The target is a bacterial anti-sigma factor antagonist.

Target sequence: MKFTVDHDDNVVIFTLKEQRLDSSTAPEIKAELLIVCQPTISALVVDLSRVDYADSSCLSALLLAYRQLRDHNIPIALVGVRETIRNLFRISQMEWLFGFYPTVKAAMQELQAQSSS

Starting binder: SSPYVEAIREDLLRPGGPEDPEDPLLYLLEINLYAMSEDPEAQREAVELYDLLERNERAMRAVRESADEPARIALERVLAFVRANR

Backbone model:
């Protein structure tokens, strides 16, 4: 199984189960991100804590998710991103698009603090 | 080419270009990702997509007016890449 999708209230938690994200895995991840990135969600959490390697195809999938959610001001939190992968976001000039957190718990705490409920 | 790339191409070819002023920046970021790829076909696509972006006056104005450091750095990198590979 390449990923799981969980819901906590209106927050979608998308957990990558693969250790390597490249062009062989990116199409399926993109397809599922399109499905979960609905205007009715309050946030998307992408858990990358199991991912050891990612390339530009992974970043392209996440850029697509950003574009889908941008018009509704729905934030994307990335969890457990290793430094080598964080560097890829930095050199590609995409770091500012996402919030970065060490754990799903930390991300959820920040997202709940931003909620106006 | 992928359906995502075709959507970018269609949006850049539309009269008046992209309606959302952030879209040209996001397209530039995507072009930069393709330019960073080791796949020659992705690199060729980066050049082709940048040529479309450059010809779209509204889109290029939006990129230049962004004034954000990420936009400026991405543009500089893509320009250097395109000039070397055009």
């Amino acid at each position: 199984m390449k990923f799981t999708v969980d819901h906590d209230d209106n927050v979608v938690i998308f957990t990558l189960k693969e250790q390597r994200l490249d062009s062989s895995t990116a199409p399926e991840i993109k397809a599922e991100l399109l499905i979960v990135c609905q205007p009715t969600i309050s946030a998307l959490v992408v858990d990358l804590s199991r991912v050891d390697y990612a390339d530009s195809s992974c970043l392209s999938a996440l850029l697509l998710a950003y574009r889908q959610l941008r018009d509704h001001n729905i934030p994307i939190a990335l969890v457990g991103v290793r430094e080598t992968i964080r560097n890829l976001f930095r050199i590609s000039q995409m770091e500012w698009l996402f919030g970065f957190y060490p754990t799903v718990k930390a991300a959820m705490q920040e997202l709940q603090a931003q909620s106006s409920s | 080419s992928s359906p995502y790339v075709e959507a970018i191409r269609e949006d850049l070819l539309r009269p008046g270009g992209p309606e959302d002023p952030e879209d040209p920046l996001l397209y530039l970021l995507e072009i930069n990702l393709y330019a960073m790829s080791e796949d020659p076909e992705a690199q060729r696509e980066a050049v082709e997509l940048y040529d479309l972006l450059e010809r779209n006056e509204r889109a290029m104005r939006a990129v230049r007016e962004s004034a954000d450091e990420p936009a400026r750095i991405a543009l500089e990198r893509v320009l250097a890449f395109v000039r070397a590979n055009r």

Every structure and binding outcome here is a prediction from modeled complexes, not a measurement.

## Step 1: E22M+N32L+D68E

If we introduce E22M+N32L+D68E into the binder, predicted binding improves, and this becomes the current lead. Binder M22 trades glutamate's hydrogen bond and salt bridge for packing against target Y66, R70 and W96. L32 settles against target S92 and Q93, and E68 reaches W96, which binder L25 leaves. Better nonpolar coverage plausibly outweighs the lost polar bonds.

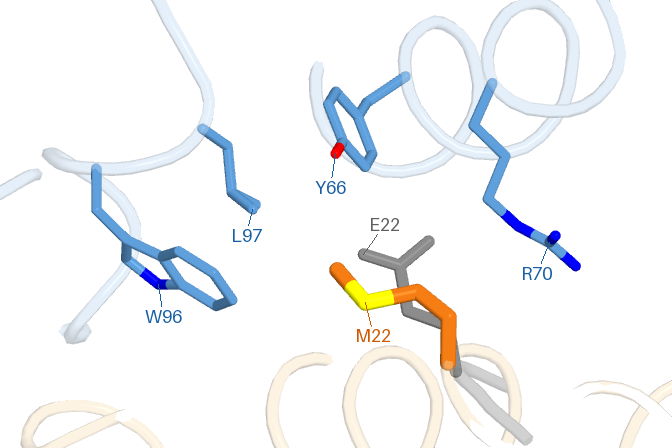
E22M near target Y66, R70 and W96, with the old side chain gray, the new one orange and target residues blue. Dashes in these pictures mark polar contacts in a single prediction; only those that persist from model to model count as bonds in the text.

## Step 2: D20N+M22Q+Y34L+A74K

D20N+M22Q+Y34L+A74K sharply weakens predicted binding, leaving no reliable complex. Neutralizing binder D20 rules out its salt bridge to target R70, and glutamine puts a polar group where M22 covered target W96. Either could hurt, as could a bulky lysine beside target Q93.

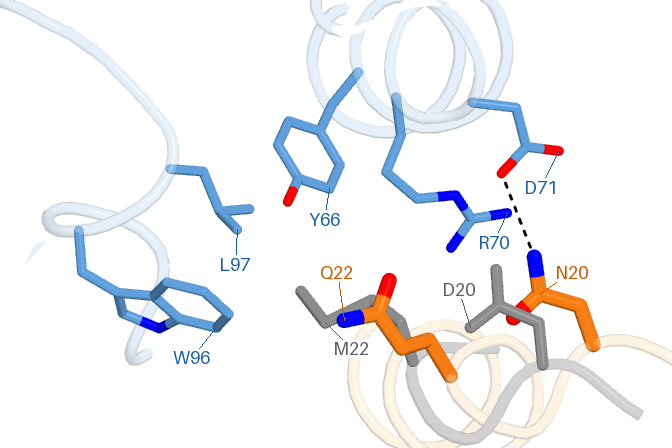
M22Q and D20N near target Y66, R70, D71 and W96.

## Step 3: D20Y+E30K+Y34V

D20Y+E30K+Y34V is worth a look, because it severely impairs modeled binding. With no trustworthy placement, we can only infer why. The binder again loses the charge facing target R70, while position 30, which hydrogen-bonded to target S60, turns positive near target R67.

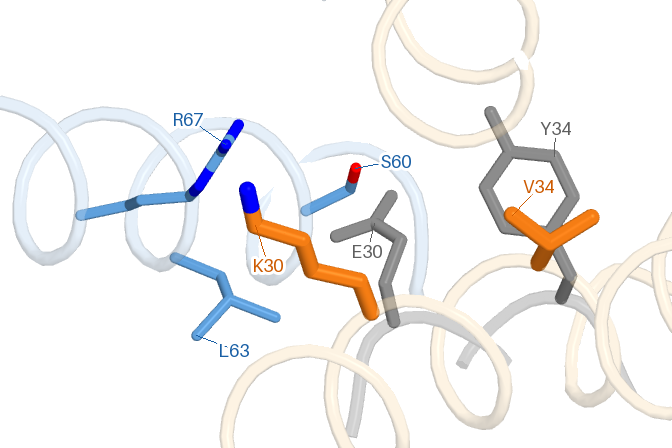
E30K and Y34V laid onto the earlier design's pose, with target S60, L63 and R67.

## Step 4: E30D+R77A

Predicted binding with E30D+R77A worsens. The shorter binder D30 still reaches target S60 and L63, but alanine cannot make R77's hydrogen bond to the backbone of target I91. That missing bond is the likelier cause.

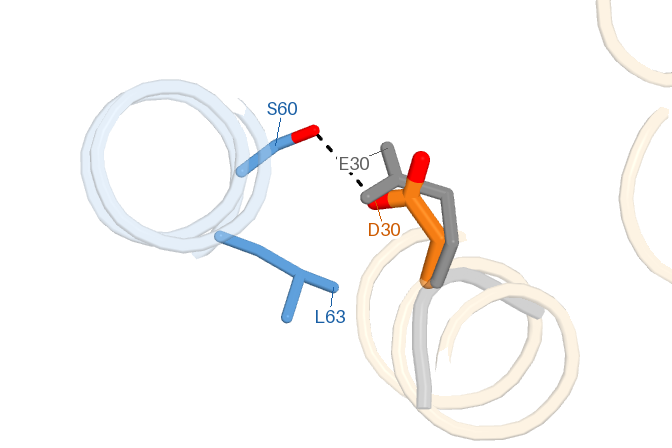
E30D beside target S60 and L63.

## Step 5: M22F+M36L+P70Q

With M22F+M36L+P70Q, the binder is expected to hold the target far more loosely, and no convincing arrangement emerges. Both flexible methionines give way to less adaptable shapes, including M36, which lay against target I91 and S92. Binder P70, which touched target Q93 and W96, turns polar. We cannot separate these effects.

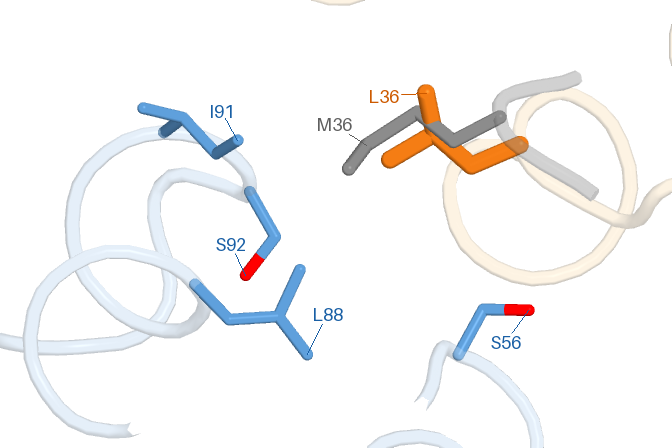
M36L laid onto the earlier design's pose, with target L88, I91 and S92.

## Step 6: M22E+L32N+M36Q

Once M22E+L32N+M36Q is introduced, the predicted interaction weakens. Binder E22 regains its bonds to target Y66 and R70 but leaves W96, as does E68, although L25 returns there. N32 and Q36 only graze the target around S92. This again suggests that the nonpolar set fits better.

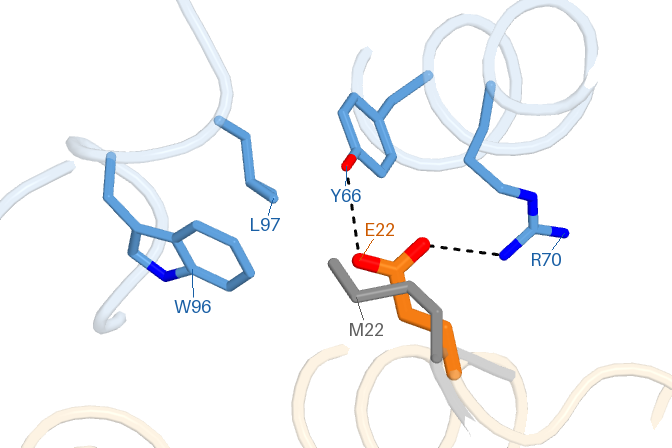
M22E near target Y66, R70 and W96.

## Step 7: Y4E+A7R+L25V+Y27D

If we introduce Y4E+A7R+L25V+Y27D, predicted binding improves, and this becomes the current lead. Binder E4 exchanges tyrosine's contact with target L64 for a salt bridge to target K30. D27 turns a hydrogen bond with target R67 into a salt bridge, and V25 meets W96. The new acids probably suit these basic partners, though binder R7 brings a like charge against R67.

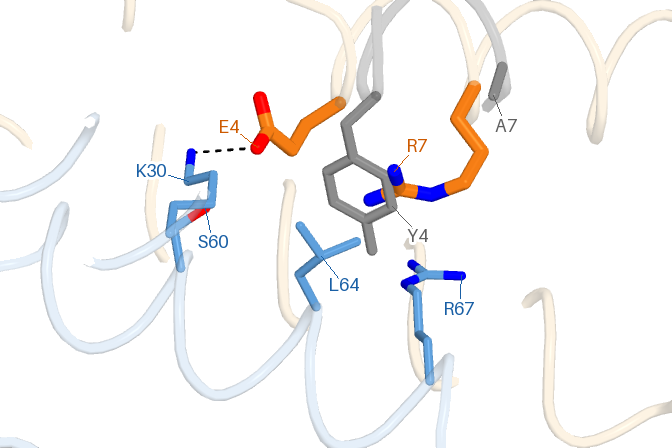
Y4E and A7R near target K30, L64 and R67.

## Step 8: L29Q+P70M

L29Q+P70M greatly weakens predicted binding. Binder Q29 adds a hydrogen bond to the backbone of target Q93, and M70 keeps proline's partners. However, binder V25 loses target W96 and L32 loses Q93, so the replacements may disturb the surrounding fit.

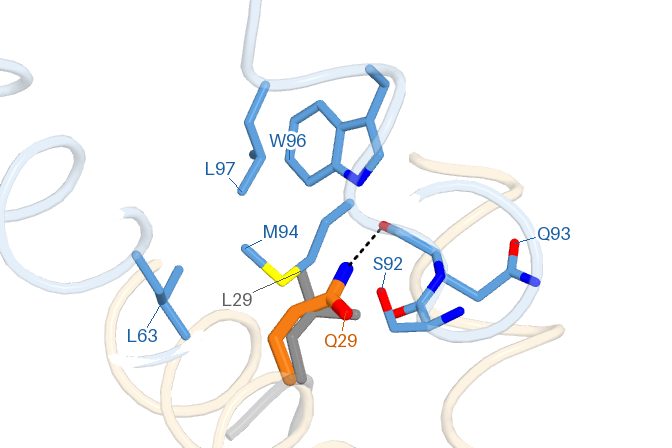
L29Q near target Q93, M94 and W96.

## Step 9: L29F+A74P

L29F+A74P deserves a look, because it badly impairs modeled binding. Binder F29 reaches beyond target Q93 to M94 and W96, but V25 slips off W96, and L32 and P70 off Q93. The ring may crowd its neighbors, and proline, lacking a backbone hydrogen-bond donor, may distort the binder's fifth helix.

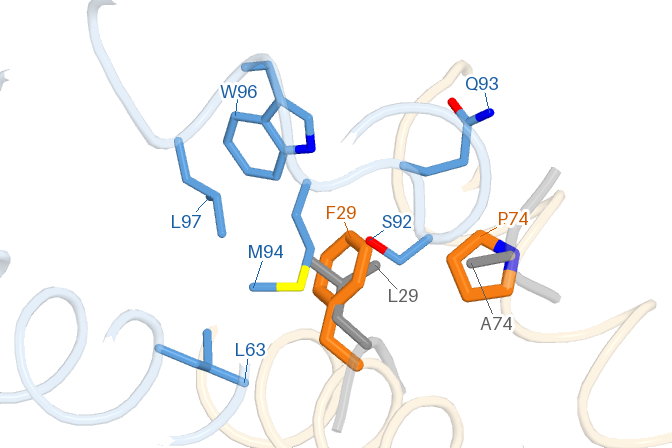
L29F and A74P near target Q93, M94 and W96.

## Step 10: L29S+L33S+P70L+A74L

Predicted binding with L29S+L33S+P70L+A74L worsens drastically, with no dependable docking. Binder L33 had filled the surface formed by target S56, L59, S60 and M94. Serines there and at 29 remove much nonpolar bulk, which larger residues at 70 and 74 apparently cannot make up.

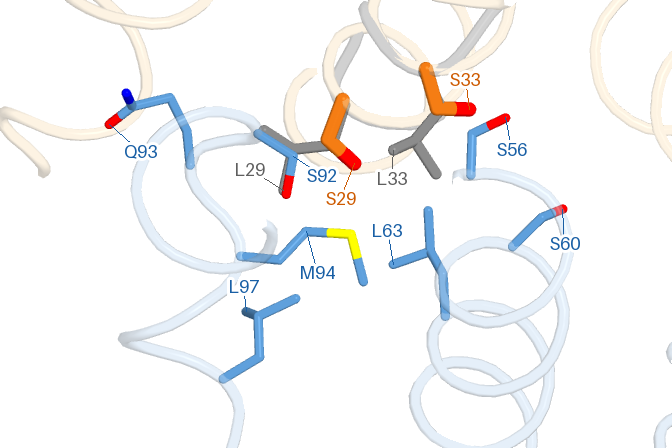
L33S and L29S laid onto the earlier design's pose, with target S56, S60, Q93 and M94.

## Step 11: L32F+A74P

As for L32F+A74P, this binder is expected to grip more loosely. Binder F32 keeps target S92 but loses Q93. P74 still touches Q93, yet binder M36, E68 and P70 lose target I91, W96 and Q93, respectively. Either the ring or the proline could be shifting the fit.

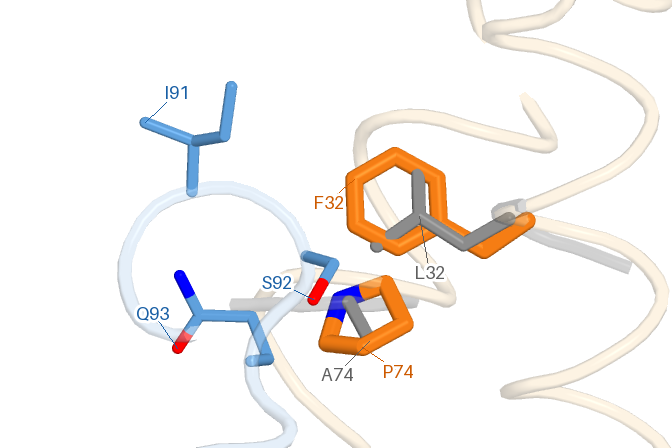
L32F and A74P near target I91, S92 and Q93.

## Step 12: M22Q+D23W+L26W+P70S

Once M22Q+D23W+L26W+P70S is introduced, the modeled interaction weakens greatly. Binder W26 spreads over target Y66, R67, R70 and W96, and S70 hydrogen-bonds to Q93. But Q22 and V25 lose W96, L32 loses Q93, and W23 hardly engages. The large ring at 26 may displace its neighbors.

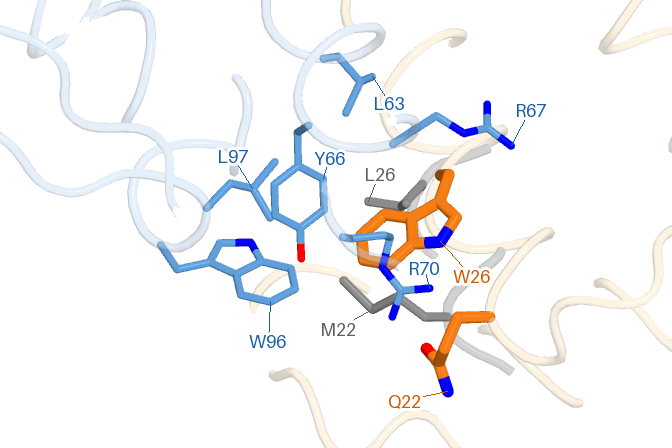
L26W and M22Q near target Y66, R67, R70 and W96.

## Step 13: R7A+L26Q+L29T+P70T

If we introduce R7A+L26Q+L29T+P70T, predicted binding falls steeply, and the model finds no credible complex. Alanine removes the like charge beside target R67. The other replacements put polar groups against target Y66, Q93 and W96, where lost hydrophobic packing seems the likelier problem.

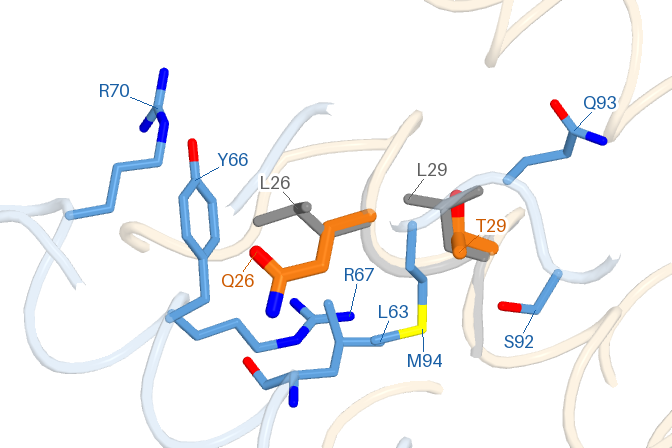
L26Q and L29T laid onto the earlier design's pose, with target Y66, R67 and Q93.

## Step 14: L33D+M36K+E68S

L33D+M36K+E68S severely weakens predicted binding, leaving the placement uncertain. Charges now replace the binder side chains that covered target L59, M94 and I91, and burying unpaired charges is usually costly. Serine at 68 is probably also too short to reach target W96.

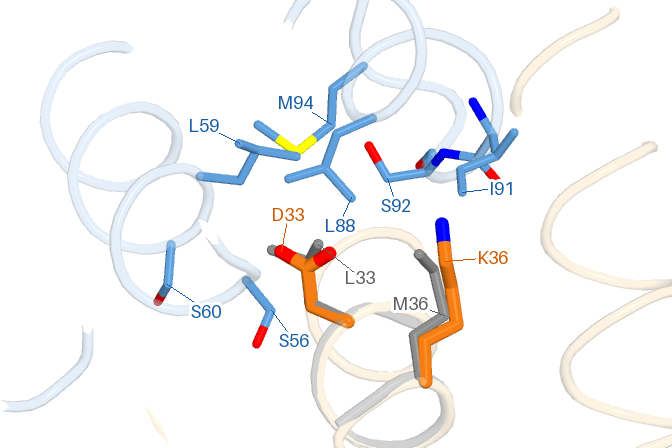
L33D and M36K laid onto the earlier design's pose, with target L59, I91 and M94.

## Step 15: R7M+E30N+L32I

R7M+E30N+L32I is worth a look, because it impairs predicted binding. Binder M7 rests against target R67 without repulsion, but N30 hydrogen-bonds to R67 instead of S60, and both I32 and P70 lose target Q93. Those losses may outweigh the charge relief.

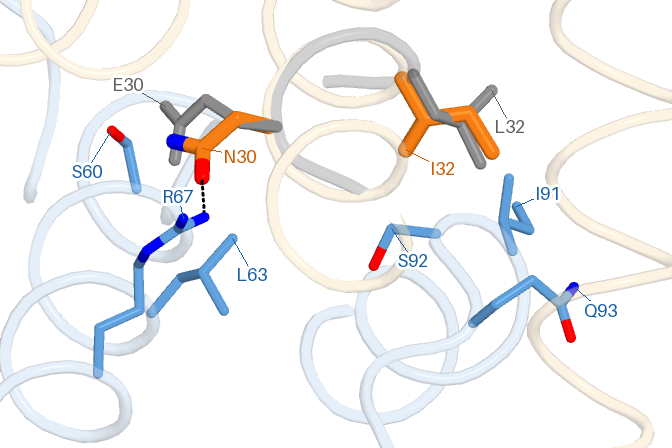
E30N and L32I near target S60, R67, S92 and Q93.

## Step 16: R7M+E30W+L32N

Predicted binding with R7M+E30W+L32N holds about level, and the current lead stays. Binder W30 keeps the hydrogen bond to target S60 and lies across L63, L64 and R67. M7 touches L64 and R67, and binder D11 pairs with R67. N32 swaps packing for a hydrogen bond to target S92's backbone, so gains and losses may cancel.

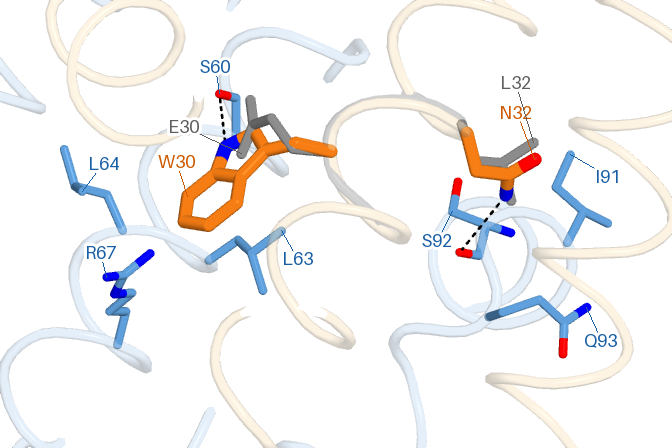
E30W and L32N near target S60, L63, L64 and S92.

## Step 17: R7A+D23F

With R7A+D23F, the binder is expected to bind more tightly, and this becomes the current lead. Binder D23 only brushed target R67, whereas F23 lies against R67, R70 and D71; aromatic rings often suit arginine. A7 removes a like charge beside R67, which now pairs with binder D11. Binder P3 also meets target L64, and M22 regains Y66. Both replacements plausibly contribute.

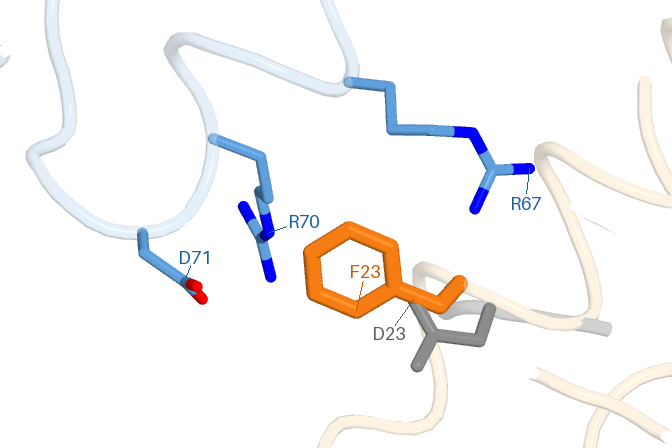
D23F against target R67, R70 and D71.

## Step 18: E4M+D20R+L26E

Once E4M+D20R+L26E is introduced, the predicted interaction weakens dramatically, and no reliable structure results. Methionine cannot keep binder E4's bonds to target K30 and S60. R20 would face target R70 with a like charge, and E26 puts an acid where leucine covered target Y66 and L97. Any could be responsible.

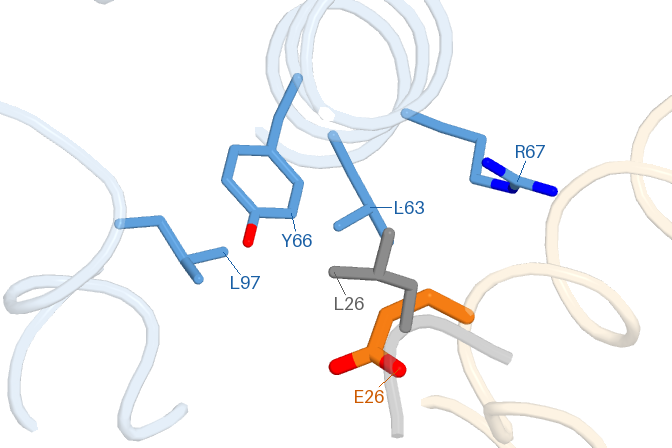
L26E near target Y66, R67 and L97.

## What the predictions favor

The best design overall comes from step 17 and carries Y4E+E22M+D23F+L25V+Y27D+N32L+D68E. It is predicted to bind far better than the start, with a confidently modeled interface.

Final binder: SSPEVEAIREDLLRPGGPEDPMFPVLDLLEILLYAMSEDPEAQREAVELYDLLERNERAMRAVRESAEEPARIALERVLAFVRANR

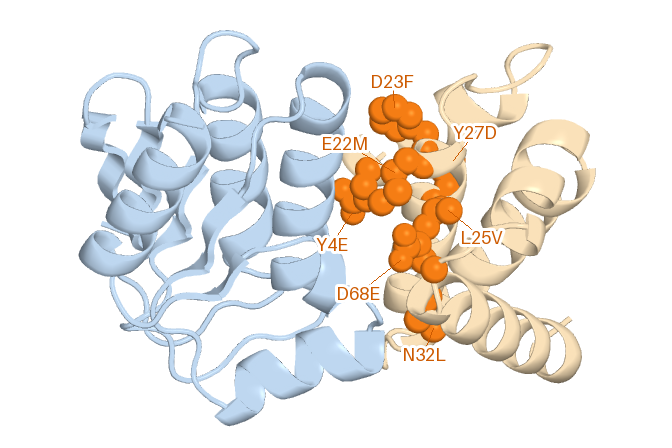
The final complex, with the target pale blue, the binder pale orange and side chains that differ from the start as orange spheres.

Because replacements always come in groups, these preferences are inferences. The predictions favor moderately sized nonpolar side chains along the binder's second helix: M22, V25 and L26 around target Y66, W96 and L97; L29 and L32 at target Q93; L33 over target L59 and M94; and M36 at target I91. Binder P70, I73 and A74 complete the fit around Q93, with E68 against W96 and R77 bonding to the backbone of I91.

For the target's basic residues, they favor acids on the binder: E4 for K30, D11 and D27 for R67, and D20 for R70. Binder F23 adds a ring against those arginines, with a small, neutral residue at 7. Binder position 30 appears to want a hydrogen bond to target S60, from glutamate or possibly tryptophan.

They disfavor positive charge facing the target's arginines, polar or charged residues at binder positions 26, 29, 33 and 36, large rings at 26 and 29, replacing P70, and proline at 74. Above all, avoid gaining one contact at the expense of the surrounding fit against target Q93 and W96.